User: What chemical problem does this site on the crossover junction endodeoxyribonuclease RusA, from unclassified Caudoviricetes, pose for a nanobody?

Target sequence: MKTYEFTLPWPPTSNHFHQPVVMRKGRKVYARNVTSKDVKKYQKEVKRIMDELGLSGEMISQDVVVSITMHPKTNHKFDRSNFLKAYEDALVKCGFFEDDHWIDYGYIRKGEKVAGGKLVIKVEVK

Starting nanobody: QVQLQESGGGLVQAGGSLRLSCAASGTTLIARLVGWYRQAPGKEREFVATIFGGFSIDYADSVKGRFTISRDNAKNTVYLQMNSLKPEDTAVYYCAVDGPLSPRFGYWGQGTQVTVSS

This is the structural model for those sequences.
């Protein structure tokens, strides 16, 4: 049916996707699940990229199969589950997906290193 | 039909500055991984800097703090601002863009010569 193929920048450090924000003083205005500044910057950049590709308003609500090749910039280990959440949240935030419960995965694989790092993403709409 | 054109190279004294430009046609650079590489005579081509969007920026250790990669989306152009240039920076500088679905840079410019005299 309809297929999308595009690349996204490497997401920020996945081990710290959700970090608590500690308010100096005052009551308890701590947001233990506040998205880090780097994650928010990533989401804005993904929106900018998807706007340029003409894809940010797709609002896909059908079942999809997503396949990802991850090209890290280093051989350092990373948490794959937090990594996947970062790009999924960014694609939902920019309006490509309506939400992430429609996503099945075809393959999720680590590719060779690429300077700067990147994700190669394929989306097939059922 | 992706084409890249570097410009801004030249001869400069050590300690000087140059700004390289990479203008693209046949693709939109904001949605691509863009890199600068350089090759000195008798040496292998080496990584200098990359940019993917405004977030994913990376530099070789040898140029950190001296070089800045940036882009102008309206001009579909990526820049390399090179400050505090050293004779060791003398090389042909290449702009490169990743290929679709490819882990490698698939499109390269012809290069621009940078010569830093002491």
């Amino acid at each position: 049916m309809k297929t999308y193929e595009f690349t996204l920048p490497w997401p920020p450090t996945s081990n710290h996707f959700h970090q608590p924000v500690v308010m100096r003083k005052g009551r308890k205005v701590y947001a233990r699940n506040v998205t880090s500044k780097d994650v928010k910057k990533y989401q804005k950049e993904v929106k900018r990229i998807m706007d340029e590709l003409g894809l940010s308003g797709e609002m896909i609500s059908q079942d999809v199969v997503v396949s990802i090749t991850m090209h890290p910039k280093t051989n350092h280990k990373f948490d794959r589950s937090n990594f996947l959440k970062a790009y999924e949240d960014a694609l939902v935030k920019c309006g490509f997906f309506e939400d992430d419960h429609w996503i099945d995965y075809g393959y999720i694989r680590k590719g060779e290193k690429v300077a700067g790092g990147k994700l190669v993403i394929k989306v097939e709409v059922k | 039909q992706v084409q890249l054109q570097e410009s801004g190279g030249g001869l400069v004294q050590a300690g000087g500055s140059l700004r390289l430009s990479c203008a693209a046609s046949g693709t939109t650079l904001i949605a691509r991984l863009v890199g600068w590489y350089r090759q000195a005579p008798g040496k292998e081509r080496e990584f200098v800097a990359t940019i993917f969007g405004g977030f994913s920026i990376d530099y070789a250790d040898s140029v950190k703090g001296r070089f800045t990669i940036s882009r102008d989306n309206a001009k579909n152009t990526v820049y390399l601002q090179m400050n505090s240039l050293k004779p060791e920076d003398t090389a042909v500088y290449y702009c490169a863009v990743d290929g679709p679905l490819s882990p490698r840079f698939g499109y390269w410019g012809q290069g621009t010569q940078v010569t830093v005299s002491s």

Model: The site spans helix, strand and loop, mixing nonpolar patches with charges of both signs. A binder has to cover the former without stranding the latter. Every structure and outcome here is computed, and none rests on a binding measurement. Numbering runs sequentially along each chain rather than by an antibody scheme.

User: What do I30A and G54K do? Binder I30 rests against target R48 and E52, and the G54 backbone hydrogen-bonds to target E45.

Model: The variant is a far poorer predicted binder than the start, and cannot be placed reliably. Alanine may cover too little helix, or lysine may sit badly near target K41 and R48.

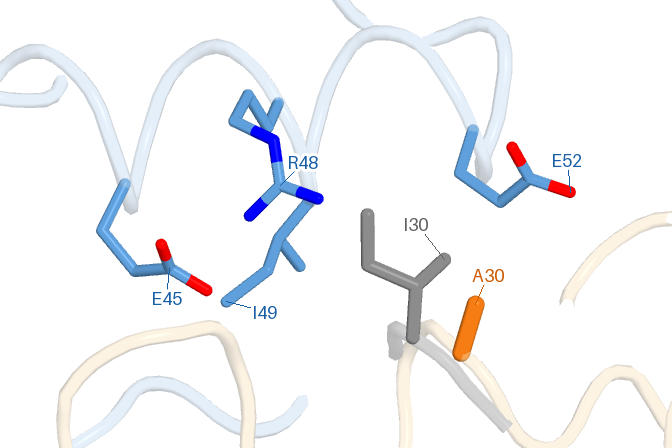
I30A beside target E45, R48, I49 and E52, with the old side chain gray, the new one orange and target residues blue. Here and below, any dashes link polar atoms that lie close in one sampled model; only those that persist from model to model count as bonds in the text.

User: And F52E with L101G? Binder F52 lies against target T7, L8, P9 and K118, and L101 against target E5 and V120.

Model: This gives a much poorer predicted binder, with an uncertain pose. Both edits remove nonpolar bulk, and glutamate may put a charge where water is scarce.

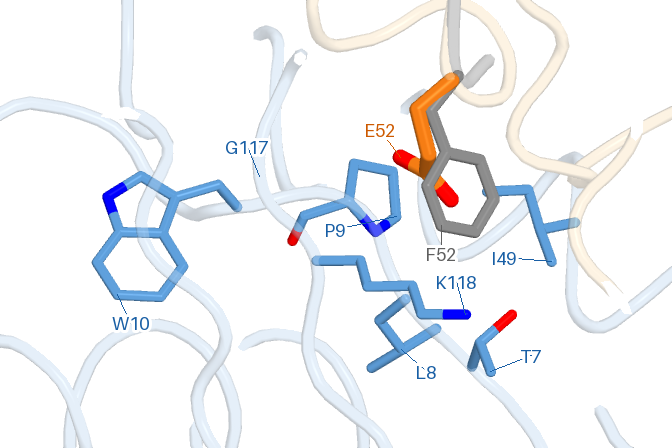
F52E, laid onto the earlier pose, near target T7, L8, P9 and K118.

User: How about L33E and S56V? Binder L33 grazes target V114, A115 and K118, while S56 hydrogen-bonds to the backbone of target W10.

Model: Predicted binding is far poorer, and no dependable pose emerges. Valine cannot replace serine's side-chain hydrogen bond, and glutamate may be costly to bury, but their effects are not separated.

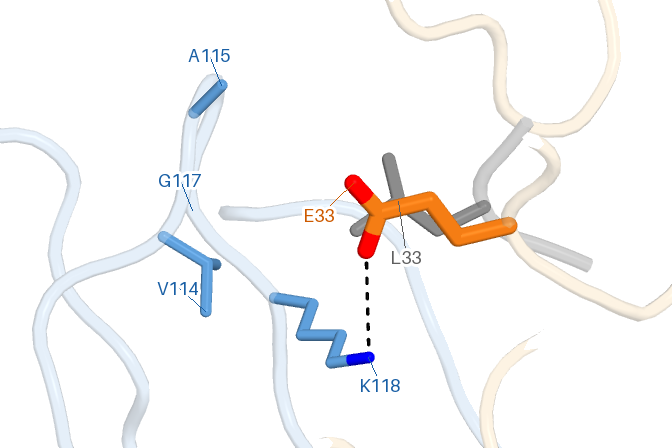
L33E near target V114, A115, G117 and K118.

User: What if those positions become aromatic, with L33F and S56W?

Model: That too is a far poorer predicted binder, lacking a trustworthy pose. Either ring could crowd the target's loops.

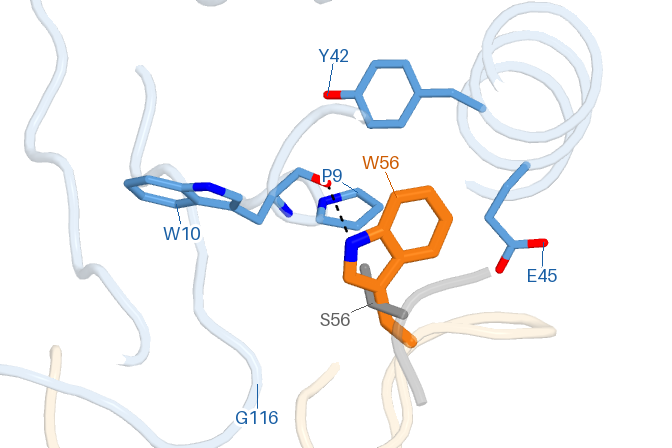
S56W near target P9, W10, Y42, E45 and G116.

User: What about S56N alone, at the serine that bonds to target W10?

Model: It is about as good a predicted binder as the start. Asparagine meets target P9 and hydrogen-bonds to the G116 backbone, while binder R104 loses its salt bridge to target E112. A small polar residue seems able to switch backbone partners here.

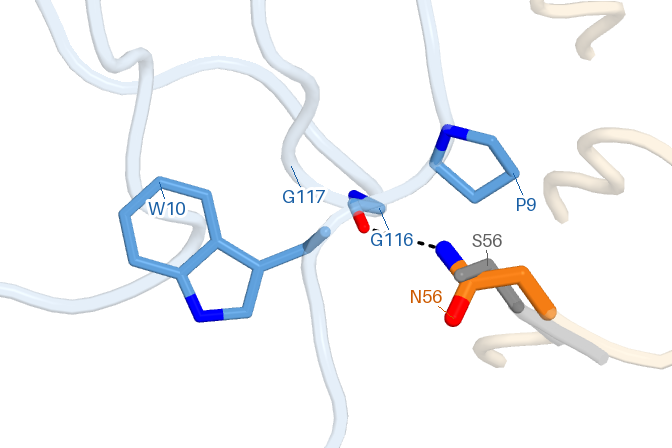
S56N beside target P9, W10, G116 and G117.

User: In CDR3, binder P103 sits against target H71 and E112. What does P103Q do?

Model: Predicted binding is essentially unchanged. Glutamine only brushes target K118. Binder D58 gains a salt bridge to target K73, while binder F55 leaves target P12 and binder S102 loses its backbone bond to K118. These shifts may cancel out.

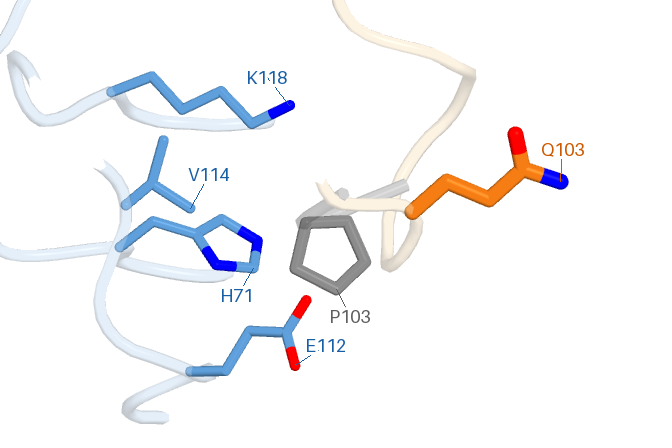
P103Q near target H71, E112, V114 and K118.

User: Suppose P103G replaces that proline, and L33I the leucine that skims target V114, A115 and K118?

Model: The result is a much poorer predicted binder whose placement is unclear. Isoleucine branches close to the backbone and may fit badly, while glycine may loosen CDR3.

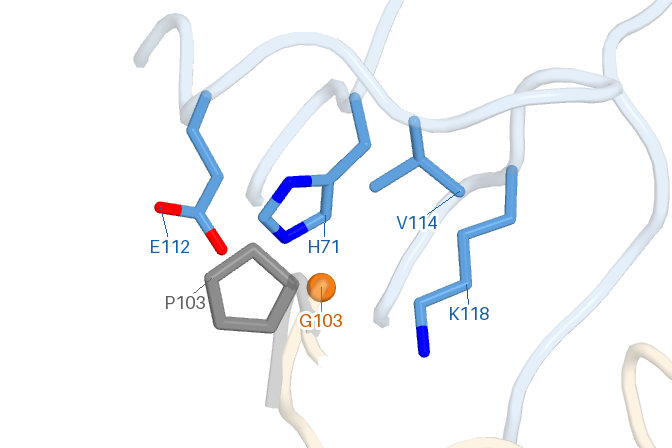
P103G near target H71, E112, V114 and K118.

User: And the same two starting residues edited as L33R and P103G?

Model: This variant is neither a better nor a poorer predicted binder than the start. Arginine lies against target V114 and hydrogen-bonds to the A115 backbone, though near the like charge of K118. Glycine makes only faint contact, and the bridge from binder R104 to target E112 disappears. Since glycine is tolerated here, isoleucine is the likelier problem in the previous variant.

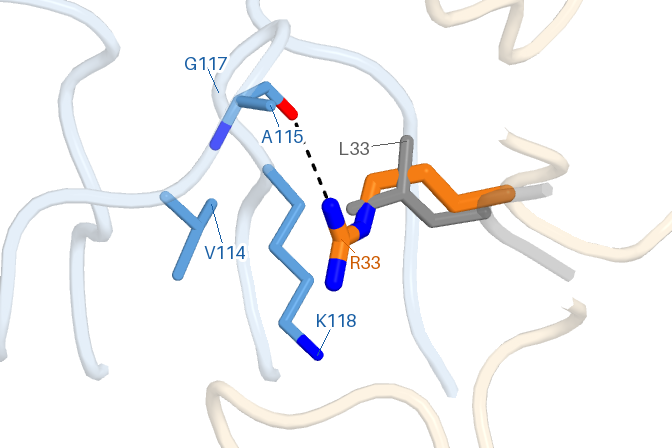
L33R beside target V114, A115, G117 and K118.

User: Binder T50 touches target A115. How does T50Y fare?

Model: Alone, it makes a far poorer predicted binder, with no settled pose. The target loop probably approaches too closely to admit a ring.

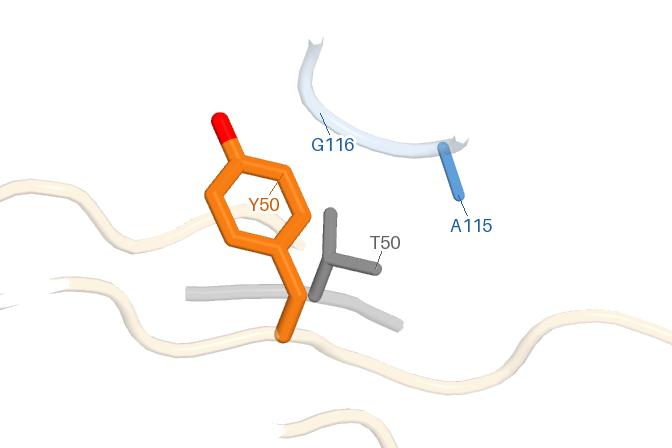
T50Y near target A115 and G116.

User: What about G54Y, where the binder backbone bonds to target E45, with P103S, facing target H71 and E112?

Model: Predicted binding stays about level. Tyrosine keeps the backbone bond and leans on target R48, while serine finds no lasting partner. Binder F55 adds a backbone bond to target E45 and binder D58 pairs with target K73, but binder I30, F52 and F55 lose target R48, K118 and P12, respectively. Position 54 apparently need not be glycine.

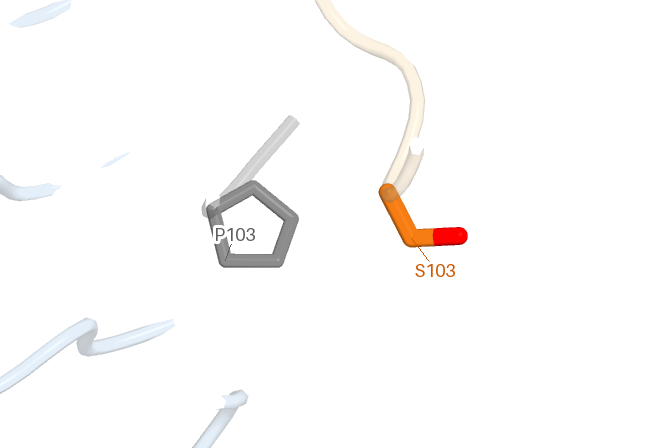
P103S, with the old binder laid onto the new pose and no target residue close enough to draw.

User: And A31N with D58W? Binder A31 touches target L53, and D58 just reaches target K73 and G116.

Model: This is a poorer predicted binder, so the start remains the running best. Asparagine still meets L53, and tryptophan lies against K73 and G116. Binder S56 gains target P9, but binder T28 loses target E52 and binder F55 loses target P12. An amide beside leucine, or losing an acid near lysine, could be responsible.

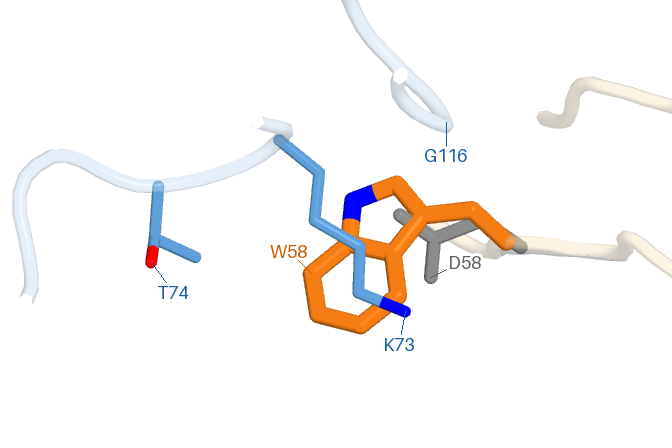
D58W beside target K73, T74 and G116.

User: Binder F55 spreads over target P12, D38, K41, Y42 and E45. What happens with F55V?

Model: It yields a better predicted binder and becomes the running best. Valine keeps K41, Y42 and E45, gives up P12 and D38, and reaches P9. Binder D58 also forms a salt bridge with target K73. A compact nonpolar group may seat more comfortably between helix and loop.

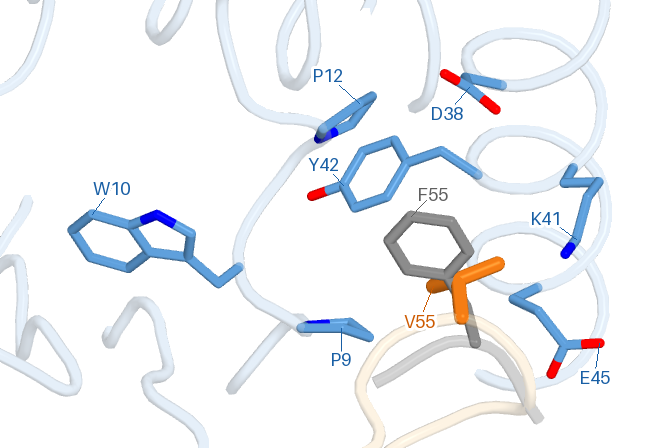
F55V among target P9, W10, P12, D38, K41, Y42 and E45.

User: From there, what do T50I and V55S do? Binder T50 faces target A115, and V55 meets target P9, K41, Y42 and E45.

Model: They make a much poorer predicted binder than the running best, with no reliable pose. Isoleucine may crowd the loop, as tyrosine seems to, or serine may cover the nonpolar patch inadequately.

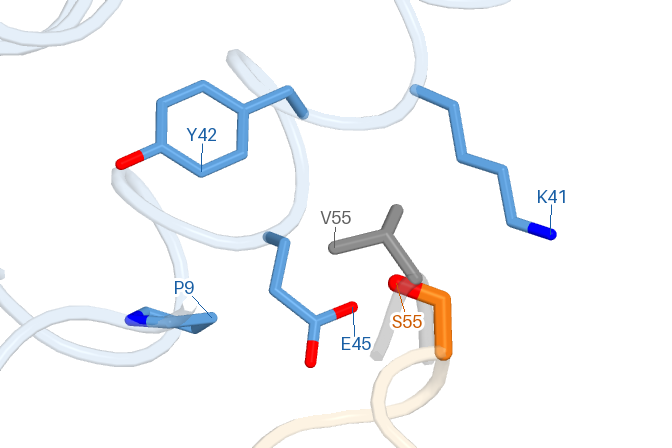
V55S near target P9, K41, Y42 and E45.

User: What about F52Y and S102N? Binder F52 now contacts target T7, L8, P9, I49 and K118, and the S102 backbone bonds to K118.

Model: The predicted binder is far poorer, and its pose unresolved. Tyrosine's hydroxyl may lack room or a partner, or asparagine may distort CDR3.

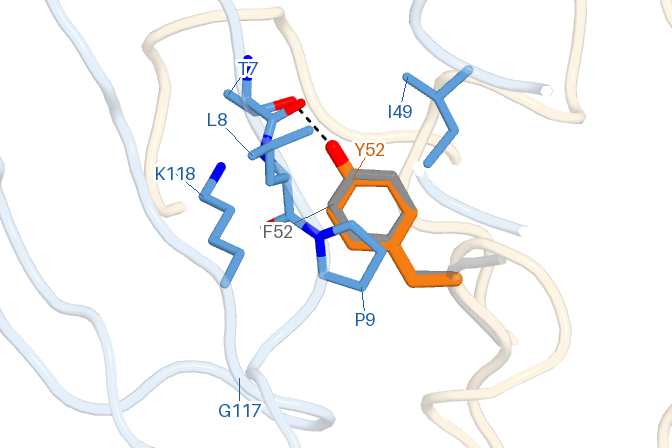
F52Y near target T7, L8, P9, I49, G117 and K118.

User: How about A31V and R104K? Binder A31 touches target L53, and R104 forms a salt bridge with target E112.

Model: Together they give a better predicted binder, and both join F55V in the running best. Valine contacts target I49, E52 and L53, while binder F52 lets go of I49. Lysine holds no persistent contact. Fuller coverage of the helix plausibly explains the gain, although neither edit is tested alone.

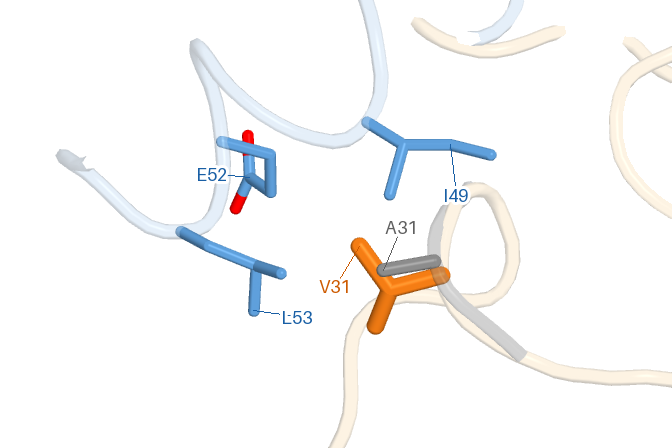
A31V beside target I49, E52 and L53.

User: And G99D with F105W? Binder G99 lightly touches target K118, and F105 grazes target A115.

Model: This variant is a better predicted binder, and both edits are carried forward. D99 makes a backbone hydrogen bond to K118, while tryptophan still only skims A115. Binder I30 shifts from target E52 to I49, and binder D58 settles against target K73. Extra negative charge near K118 may help, or tryptophan may steady CDR3.

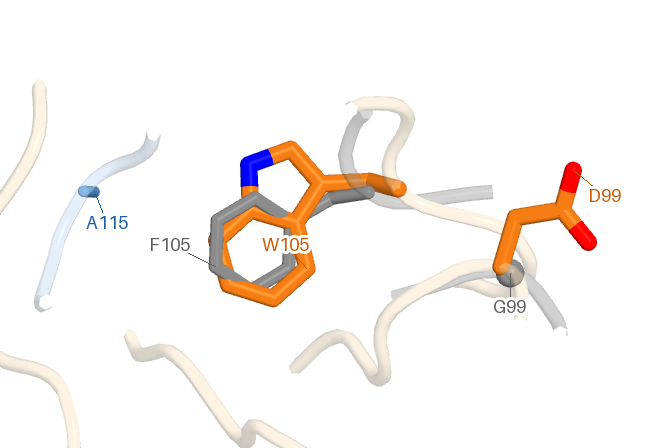
G99D and F105W, with target A115.

User: What does L33R do alone on this background? Binder L33 brushes target V114, A115, G117 and K118.

Model: It is a poorer predicted binder and is not kept. Arginine again meets V114 and bonds to the A115 backbone, close to positive K118. Binder I30 swaps target I49 for E52, binder G54 gains a backbone bond to target K41, binder D98 presses against K118, and binder L101 loses target F6. Repulsion may contribute, but the contacts do not explain why arginine is tolerated earlier alongside P103G.

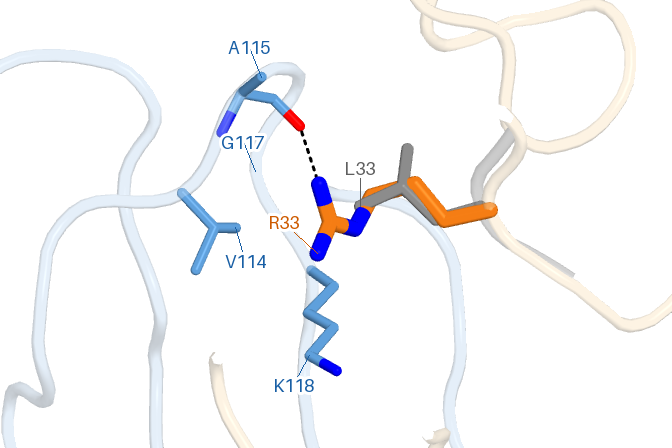
L33R near target V114, A115, G117 and K118.

User: Which design is best overall?

Model: The one carrying A31V, F55V, G99D, R104K and F105W. It is a far better predicted binder than the start, with a confidently modelled interface.

Final nanobody: QVQLQESGGGLVQAGGSLRLSCAASGTTLIVRLVGWYRQAPGKEREFVATIFGGVSIDYADSVKGRFTISRDNAKNTVYLQMNSLKPEDTAVYYCAVDDPLSPKWGYWGQGTQVTVSS

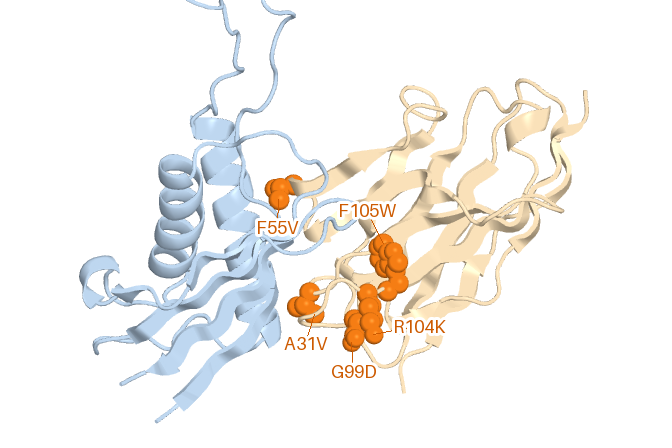
The final complex, with the target pale blue, the binder pale orange and side chains that differ from the start as orange spheres.

User: So what does this target want from a binder?

Model: The predictions favor compact nonpolar side chains along the helix: binder I30 and V31 over target R48, I49, E52 and L53, and binder V55 between target P9 and Y42. The best design also keeps binder F52 against target T7 through P9, and binder L101 against target E5 and F6.

Around these, they favor complementary polar groups. Binder D58 pairs with target K73, binder R71 with target E45, and binder D98 with target K118, which also makes backbone bonds with binder D99 and S102. Binder T28 hydrogen-bonds to target E52, and serine or asparagine suits binder position 56. Position 103 accepts varied residues, and the bridge to target E112 appears dispensable.

They disfavor tyrosine at binder position 50, where threonine fits against target A115, and arginine at 33 in the improved design. Other replacements at 33, nonpolar residues at 56, and polar groups at 31, 52 or 55 also look risky, though that evidence comes only from paired edits.